# Mutating a nanobody against a LysR family regulator

The target, a LysR family transcriptional regulator from Pseudomonadota (possibly a single domain): MDIVDELKAFVATARTGSFTAGAEQLGVSNRLTSKYVAELEARLGARLLQRTTRKVGLAPGGEDLLARAPAVLDG

The starting nanobody: QVQLVESGGALVQPGGSLRLSCAASGFTDNAYVMRWYRQAPGKEREWVAGMLYIVGFTSYEDSVKGRFTISRDDARNTVYLQMNSLKPEDTAVYYCNVDSDSDYWGQGTQVTVSS

Folding the sequences together gives this model.
């Protein structure tokens, strides 16, 4: 699938702390947003997100990726 | 068309070091994932390390963390796997893989760790 779309889904979900809010930003379903992030995690062999009691947070790999990805997506 | 060429496989003693190369050609952008897999005799192929090329994000299987390092050389469009503190358990054919618009594989390079 398209790695750029998967990166966009990760960034939107990470920034908003929510699959629902991230999906709204992207203009796609909650299910598709979650699928994109899961596909990205599988490609990289790394957990990027983790759930807390209230929202979606970042695993350590996710913190590193979020620091890098926006510059590429904006370019 | 995408082409991948691995090199650098050799026979080394336990505790030794080796650097594998994966030279890639035929890509139109840098939005791809380069991965290293390995397959030991009689075992399933296993993921070793990965890099999301355009951002330089890297990840490693637990058994190689701290010993293996994936890196890139943009000028040569090449990804490296630096393998240190090699153990007999690292003996395998090592494959370069690229996941982009399709799934591309190299032919493999043999690494043998033995005294």
């Amino acid at each position: 699938m398209d790695i750029v779309d998967e990166l966009k889904a990760f960034v939107a979900t990470a920034r908003t702390g929510s699959f629902t809010a991230g999906a709204e930003q992207l203009g796609v379903s909650n299910r598709l947003t979650s699928k994109y992030v899961a596909e990205l995690e599988a490609r990289l062999g790394a957990r990027l997100l983790q759930r807390t009691t209230r929202k979606v947070g970042l695993a350590p790999g996710g913190e590193d990726l979020l620091a890098r990805a926006p510059a590429v997506l904006d370019g | 068309q995408v082409q991948l060429v691995e090199s650098g496989g050799a026979l080394v003693q336990p505790g030794g070091s080796l650097r594998l190369s994966c030279a890639a050609s035929g890509f139109t952008d840098n939005a791809y994932v380069m991965r290293w897999y390995r397959q030991a005799p009689g075992k399933e192929r296993e993921w070793v390390a990965g890099m999301l090329y355009i951002v330089g994000f890297t990840s490693y299987e637990d058994s190689v963390k701290g010993r293996f390092t994936i890196s890139r050389d943009d000028a040569r469009n090449t990804v490296y796997l630096q393998m240190n503190s090699l153990k007999p358990e690292d003996t395998a054919v090592y494959y370069c893989n690229v996941d982009s618009d399709s799934d591309y594989w190299g032919q493999g390079t043999q690494v043998t760790v033995s005294s």

The site combines helical side chains, including the target's Leu7, Arg43, Leu44, Leu65, Arg68 and Val72, with a loop containing Gly45 and Ala46. The nanobody's CDR2 covers much of the hydrophobic surface. Its Val33 packs against target Arg43 and Leu44, Arg35 hydrogen-bonds to the Arg43 backbone, and framework Trp47 rests on target Gly45.

All structures and binding outcomes here are computed, and none has been measured. Mutations are always in the nanobody, numbered sequentially along its chain. Each mutant is built on and compared with the baseline, the best design so far.

## Valine 55 to glycine, serine 59 to glycine

Both positions lie in CDR2. Val55 packs against target Arg68 and Val72 and makes a backbone hydrogen bond to Arg68, while Ser59 hydrogen-bonds to the backbone of target Leu44.

The result is a large predicted loss, and the mutant has no reliable pose. Glycine removes both a packing surface and a hydroxyl and probably loosens the loop, though either mutation could dominate.

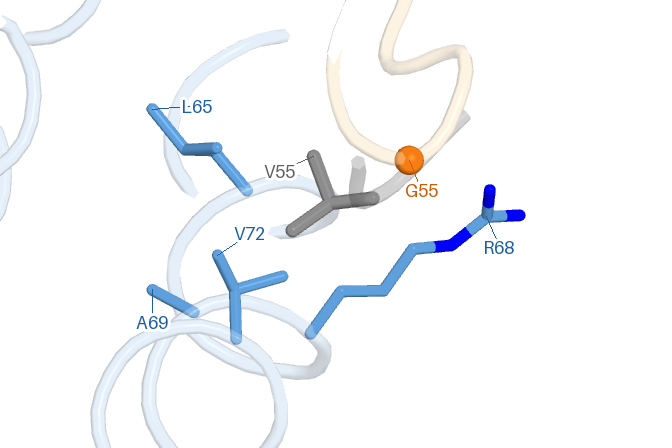
Valine 55 to glycine near target Leu65, Arg68, Ala69 and Val72, with the old side chain gray, the new one orange and the target blue. Dashes in these pictures mark polar contacts in a single prediction; only those that persist from model to model count as bonds in the text.

## Leucine 52 to phenylalanine, phenylalanine 57 to histidine

In CDR2, Leu52 rests against target Leu7, and Phe57 lies across target Leu44, Ala46, Gly61, Asp64 and Leu65.

This pair is predicted to weaken binding, leaving the nanobody's placement uncertain. Histidine is smaller and more polar than phenylalanine and may suit that largely nonpolar patch poorly. The new ring at 52 could also crowd its neighbors.

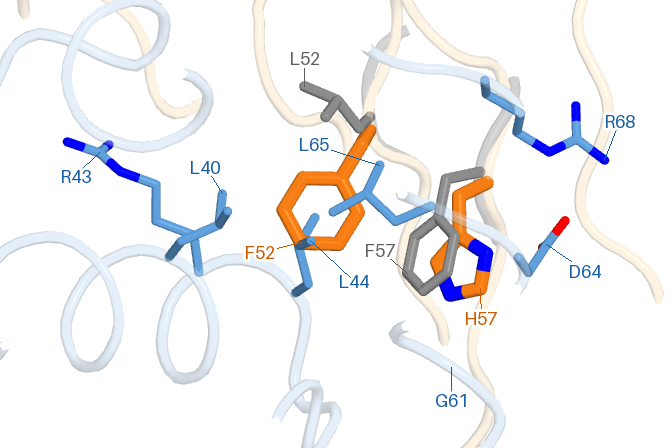
Leucine 52 to phenylalanine and phenylalanine 57 to histidine, overlaid on the baseline pose near target Leu44, Gly61, Asp64 and Leu65.

## Tyrosine 32 to tryptophan, serine 59 to alanine

Tyr32, in CDR1, only grazes target Ile3. Ser59 supplies the hydrogen bond to the target's Leu44 backbone.

The mutant scores below the baseline. Trp32 still just brushes Ile3, while Ala59 sits lightly against Leu44 and Ala46 without the hydrogen bond. The missing hydroxyl is the likelier cause, although the tryptophan may contribute.

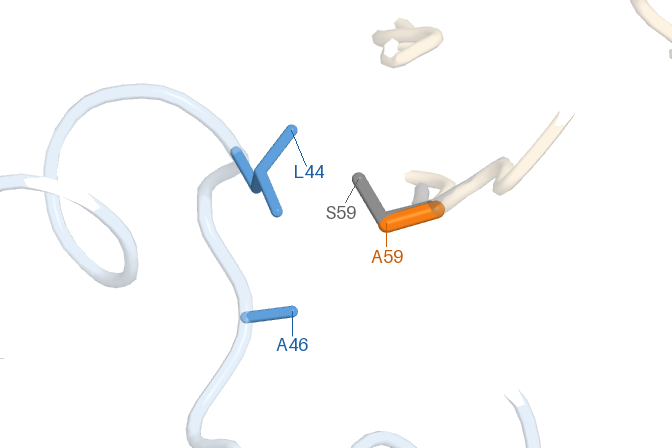
Serine 59 to alanine beside target Leu44 and Ala46.

## Leucine 52 to phenylalanine, valine 55 to isoleucine, serine 59 to leucine, aspartate 99 to glycine

The three CDR2 residues contact the target at Leu7, at Arg68 and Val72, and at Leu44, respectively. Asp99, in CDR3, forms a salt bridge with target Arg43.

The predicted effect is strongly negative, and no convincing complex emerges. Giving up the salt bridge and the serine hydroxyl while enlarging three interface side chains offers several possible causes, which this mutant cannot separate.

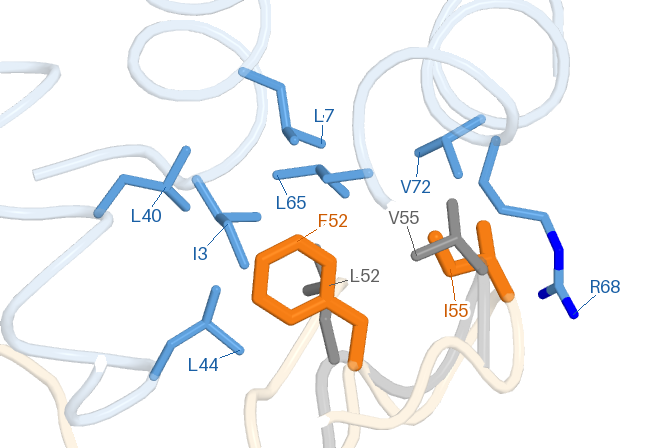
Leucine 52 to phenylalanine and valine 55 to isoleucine near target Leu7, Leu44, Leu65, Arg68 and Val72.

## Valine 55 to tyrosine, serine 59 to tyrosine

Val55 sits against the target helix bearing Arg68 and Val72, and Ser59 against the Leu44 backbone.

These mutations are predicted to diminish binding sharply, and the pose becomes unreliable. Tyrosine keeps a hydroxyl at 59 but holds it much farther out. With paired glycines also faring badly, at least one of these positions seems to need a close fit.

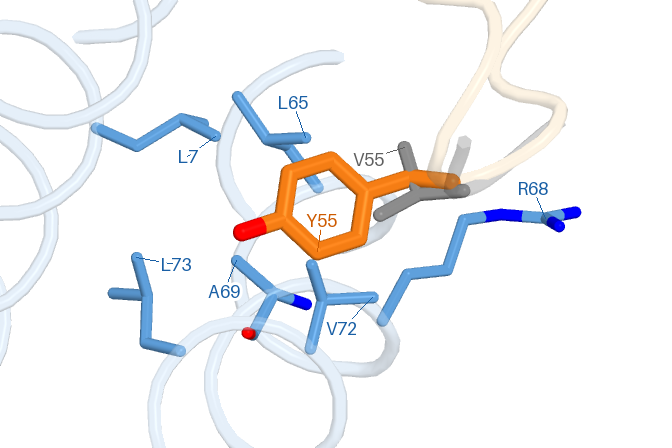
Valine 55 to tyrosine, overlaid on the baseline pose near target Leu65, Arg68, Ala69 and Val72.

## Tyrosine 32 to tryptophan, valine 55 to serine

Tyr32 has only its glancing contact with target Ile3, whereas Val55 packs on target Arg68 and Val72.

This mutant scores far below the baseline and lacks a well-defined pose. Serine can still make a backbone hydrogen bond, but it lacks valine's methyl groups, so lost hydrophobic packing is plausible. Trp32 appears in an earlier loss too and cannot be cleared.

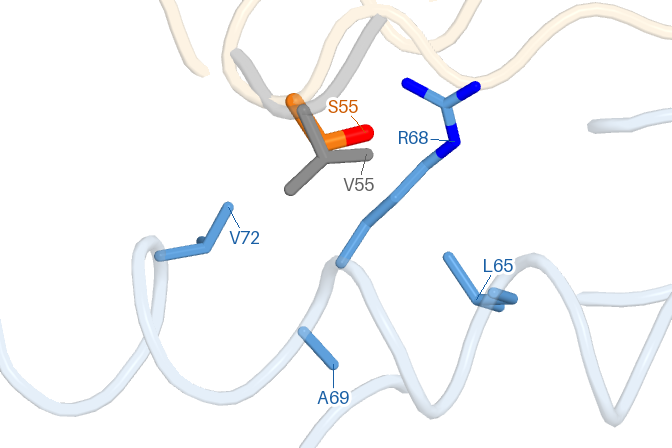
Valine 55 to serine near target Leu65, Arg68, Ala69 and Val72.

## Glycine 56 to glutamate

Gly56 lies between Val55 and Phe57 in CDR2, just within reach of target Arg68.

Predicted binding is essentially unchanged, and the baseline stays. Glu56 only skims Arg68 and forms no salt bridge. An opposite charge nearby apparently adds little unless the geometry brings the two groups together.

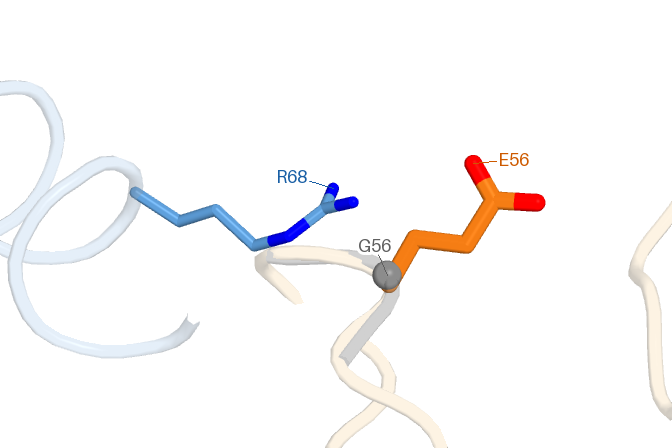
Glycine 56 to glutamate beside target Arg68.

## Glycine 56 to tyrosine

The same glycine, with its faint contact to target Arg68, now becomes aromatic.

The mutant scores about level with the baseline and is not kept. A ring can stack on arginine, but Tyr56 remains at its fringe. Tolerance of both glutamate and tyrosine suggests that this side chain points mostly toward solvent.

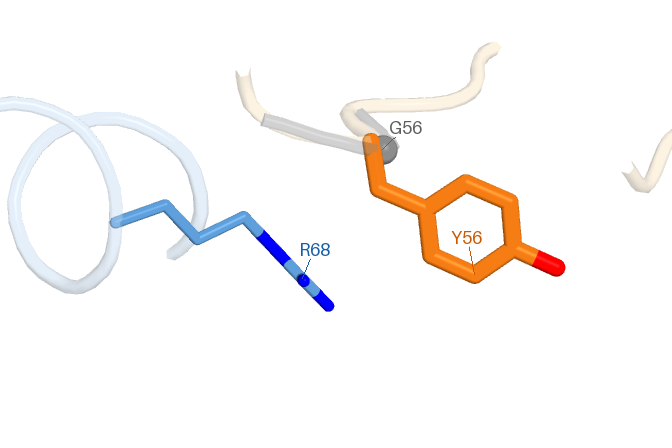
Glycine 56 to tyrosine beside target Arg68.

## Serine 59 to leucine

Here Ser59, the hydrogen-bonding partner of the target's Leu44 backbone, changes alone.

There is a predicted loss, with no dependable pose, and this time it belongs to one position. Leucine cannot hydrogen-bond through its side chain and may be too bulky. A need for a short polar group would also fit the glycine, alanine and tyrosine mutants.

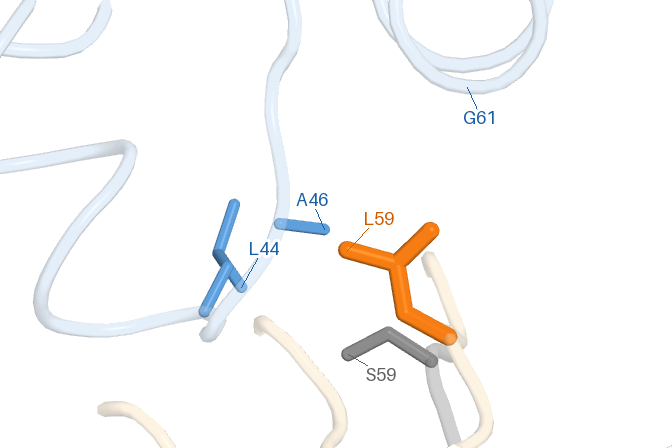
Serine 59 to leucine near target Leu44, Ala46 and Gly61.

## Tyrosine 53 to isoleucine

Tyr53 belongs to CDR2 but makes no consistent contact with the target.

The mutation is predicted to strengthen binding, and Ile53 enters the baseline. It makes no lasting target contact either, so the contacts do not explain the gain. A β-branched residue might help shape the loop, but that is conjecture.

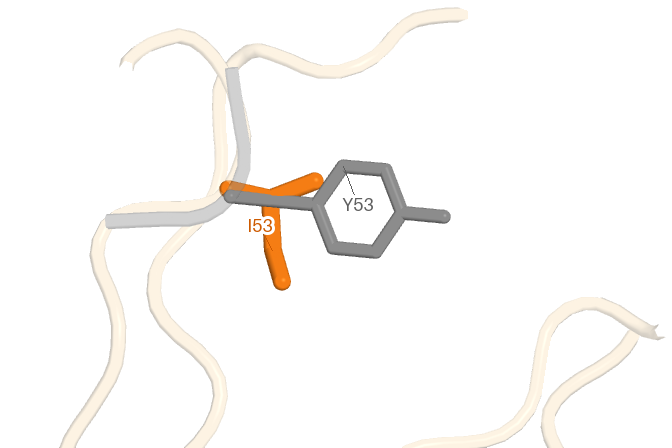
Tyrosine 53 to isoleucine, with no target residue close enough to draw.

## Leucine 52 to valine, glycine 56 to tryptophan

In the new baseline, Leu52 lightly touches target Ile3, Leu7, Leu44 and Leu65, and Gly56 grazes target Arg68.

The predicted effect is heavily negative, with no trustworthy placement. Since position 56 has accepted tyrosine, suspicion falls on Val52, which may be too short to fill the space among those hydrophobic residues. Tryptophan is larger than tyrosine, however, and could share the blame.

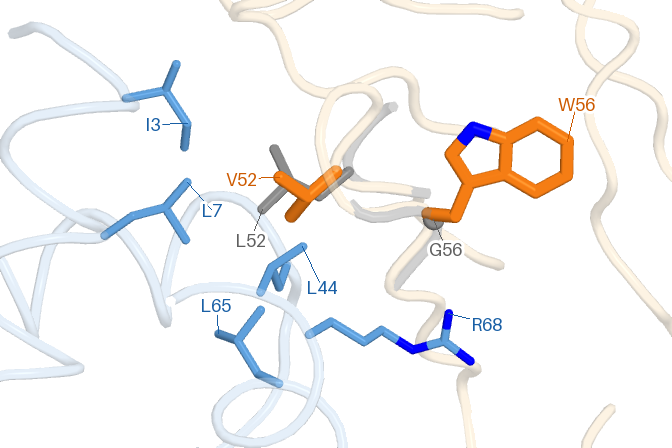
Leucine 52 to valine and glycine 56 to tryptophan near target Ile3, Leu7, Leu44, Leu65 and Arg68.

## Phenylalanine 57 to glycine, serine 100 to glutamate

Phe57 spans the patch between target Leu44 and Leu65. Ser100, in CDR3, has a slight contact with target Arg43.

A large predicted loss follows, and the nanobody adopts a different pose. Gly57 now brushes target Thr53, and Glu100 makes a backbone hydrogen bond to target Arg51. Removing the ring probably costs the original pose an anchor, though the glutamate's part is unresolved.

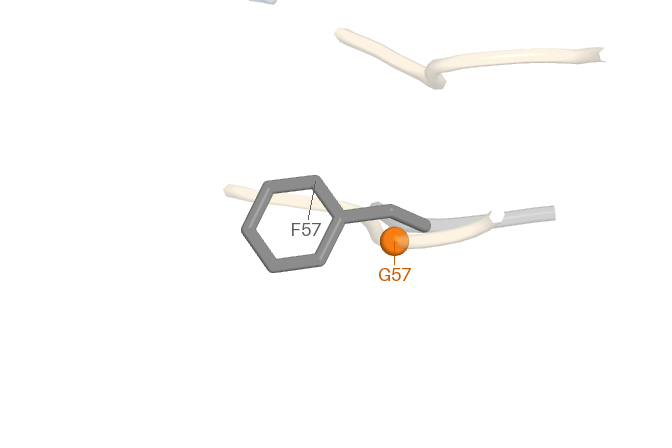
Phenylalanine 57 to glycine, with the baseline nanobody overlaid on the mutant's pose and no target residue close enough to draw.

## Isoleucine 54 to lysine, serine 59 to methionine

Ile54, in CDR2, packs against target Val72, while Ser59 holds the target's Leu44 backbone.

Together the mutations are predicted to weaken binding greatly, and the model settles on no clear pose. Lysine brings a charge to a hydrophobic contact, near the like-charged target Arg68. Methionine, like leucine, lacks the hydroxyl, so both changes may hurt.

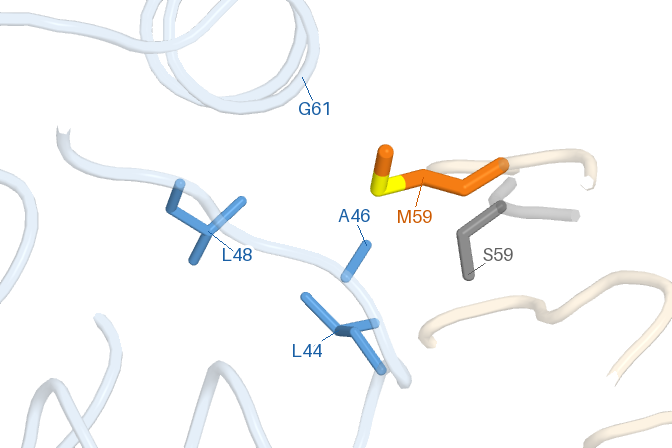
Serine 59 to methionine near target Leu44, Ala46, Leu48 and Gly61.

## Alanine 31 to phenylalanine, isoleucine 54 to alanine

Ala31, in CDR1, scarcely reaches target Ile3, and Ile54 covers target Val72.

The pair gives a predicted gain and is carried forward. Phe31 packs against target Val4, Leu7 and Val72, Ala54 retains only a light touch on Val72, and Val55 picks up target Ala69. The ring seems to take over Val72 while burying more hydrophobic surface, perhaps using room the alanine frees. Neither mutation is tested alone.

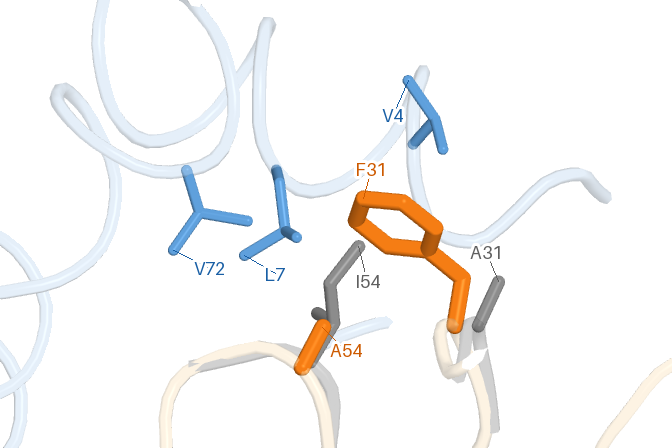
Alanine 31 to phenylalanine and isoleucine 54 to alanine near target Val4, Leu7 and Val72.

## Methionine 34 to leucine, serine 100 to glycine, serine 102 to glycine, aspartate 103 to glutamate

Met34 in CDR1 and Ser102 and Asp103 in CDR3 have no persistent target contacts. Ser100 brushes target Arg43.

The combination is predicted to boost binding and becomes the baseline. Gly100 grazes target Ile3 and Arg43, the other three still make no regular contact, and Val55 loses its packing on Ala69. These contacts do not account for the improvement. The glycines may let CDR3 settle more comfortably, but no single mutation can be credited.

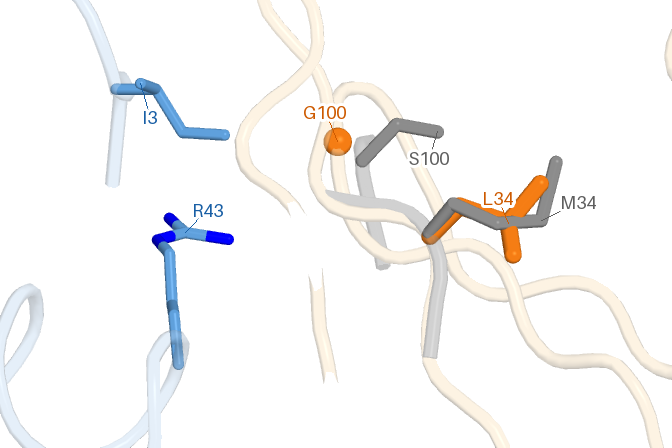
Serine 100 to glycine and methionine 34 to leucine, with target Ile3 and Arg43.

## Tyrosine 32 to serine, phenylalanine 57 to tyrosine, aspartate 99 to glutamate, glycine 100 to leucine

Tyr32 grazes target Ile3, and Gly100 grazes Ile3 and Arg43. Phe57 fills its usual patch, now including target Leu48, and Asp99 both packs on and forms a salt bridge with target Arg43.

The mutant scores well below the baseline, a large drop with no credible pose. Even conservative changes may matter: Tyr57 adds a hydroxyl to a closely packed ring, and Glu99 moves the charge outward. The changes at 32 and 100 could equally be responsible.

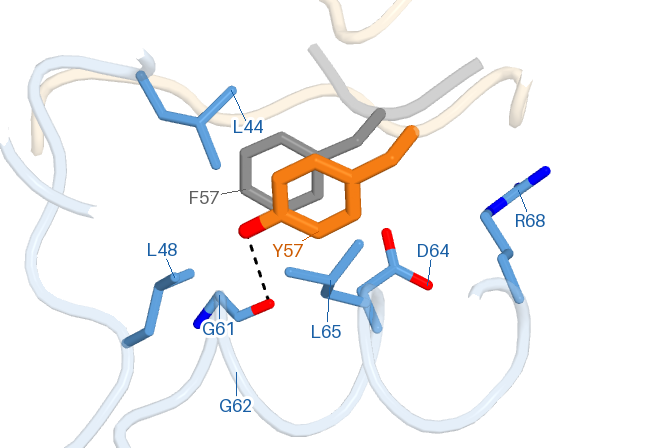
Phenylalanine 57 to tyrosine near target Leu44, Leu48, Gly61, Asp64 and Leu65.

## The resulting design and the target's preferences

The best design overall carries Phe31, Leu34, Ile53, Ala54, Gly100, Gly102 and Glu103. It scores far above the starting nanobody, and its interface is modelled with confidence.

Its sequence: QVQLVESGGALVQPGGSLRLSCAASGFTDNFYVLRWYRQAPGKEREWVAGMLIAVGFTSYEDSVKGRFTISRDDARNTVYLQMNSLKPEDTAVYYCNVDGDGEYWGQGTQVTVSS

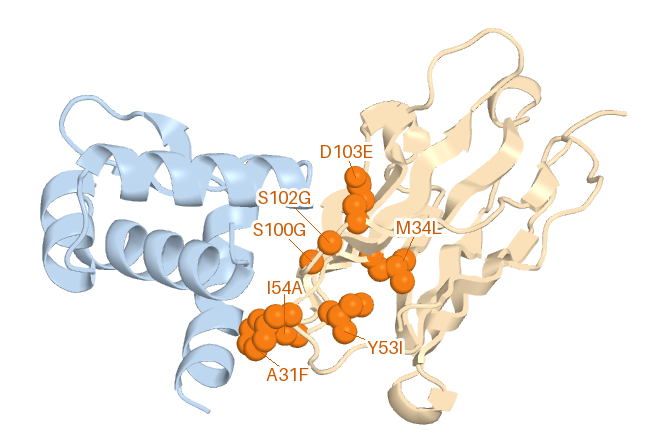
The whole final complex, with the target pale blue, the nanobody pale orange and side chains that differ from the start as orange spheres.

The predictions favor a hydrophobic nanobody surface with a few well-placed polar groups. Phe57 covers the target's Leu44 to Leu65 patch, Val55 meets Arg68 and Val72, and Leu52 meets Leu7. Phe31, paired with a small residue at 54, extends the packing to target Val4. Nanobody Val33, Arg35 and Trp47, which are never varied, complete the contact around target Arg43 to Gly45.

Among the polar groups, the predictions favor serine at 59 for the Leu44 backbone and aspartate at 99 for Arg43. They argue against losing that hydroxyl or charge, putting lysine at 54, or altering size or polarity at 52, 55 and 57, although only position 59 among these is tested alone. Glutamate or tyrosine at 56 brings no predicted benefit, while isoleucine at 53 shows that a residue outside the contact surface can still improve predicted binding.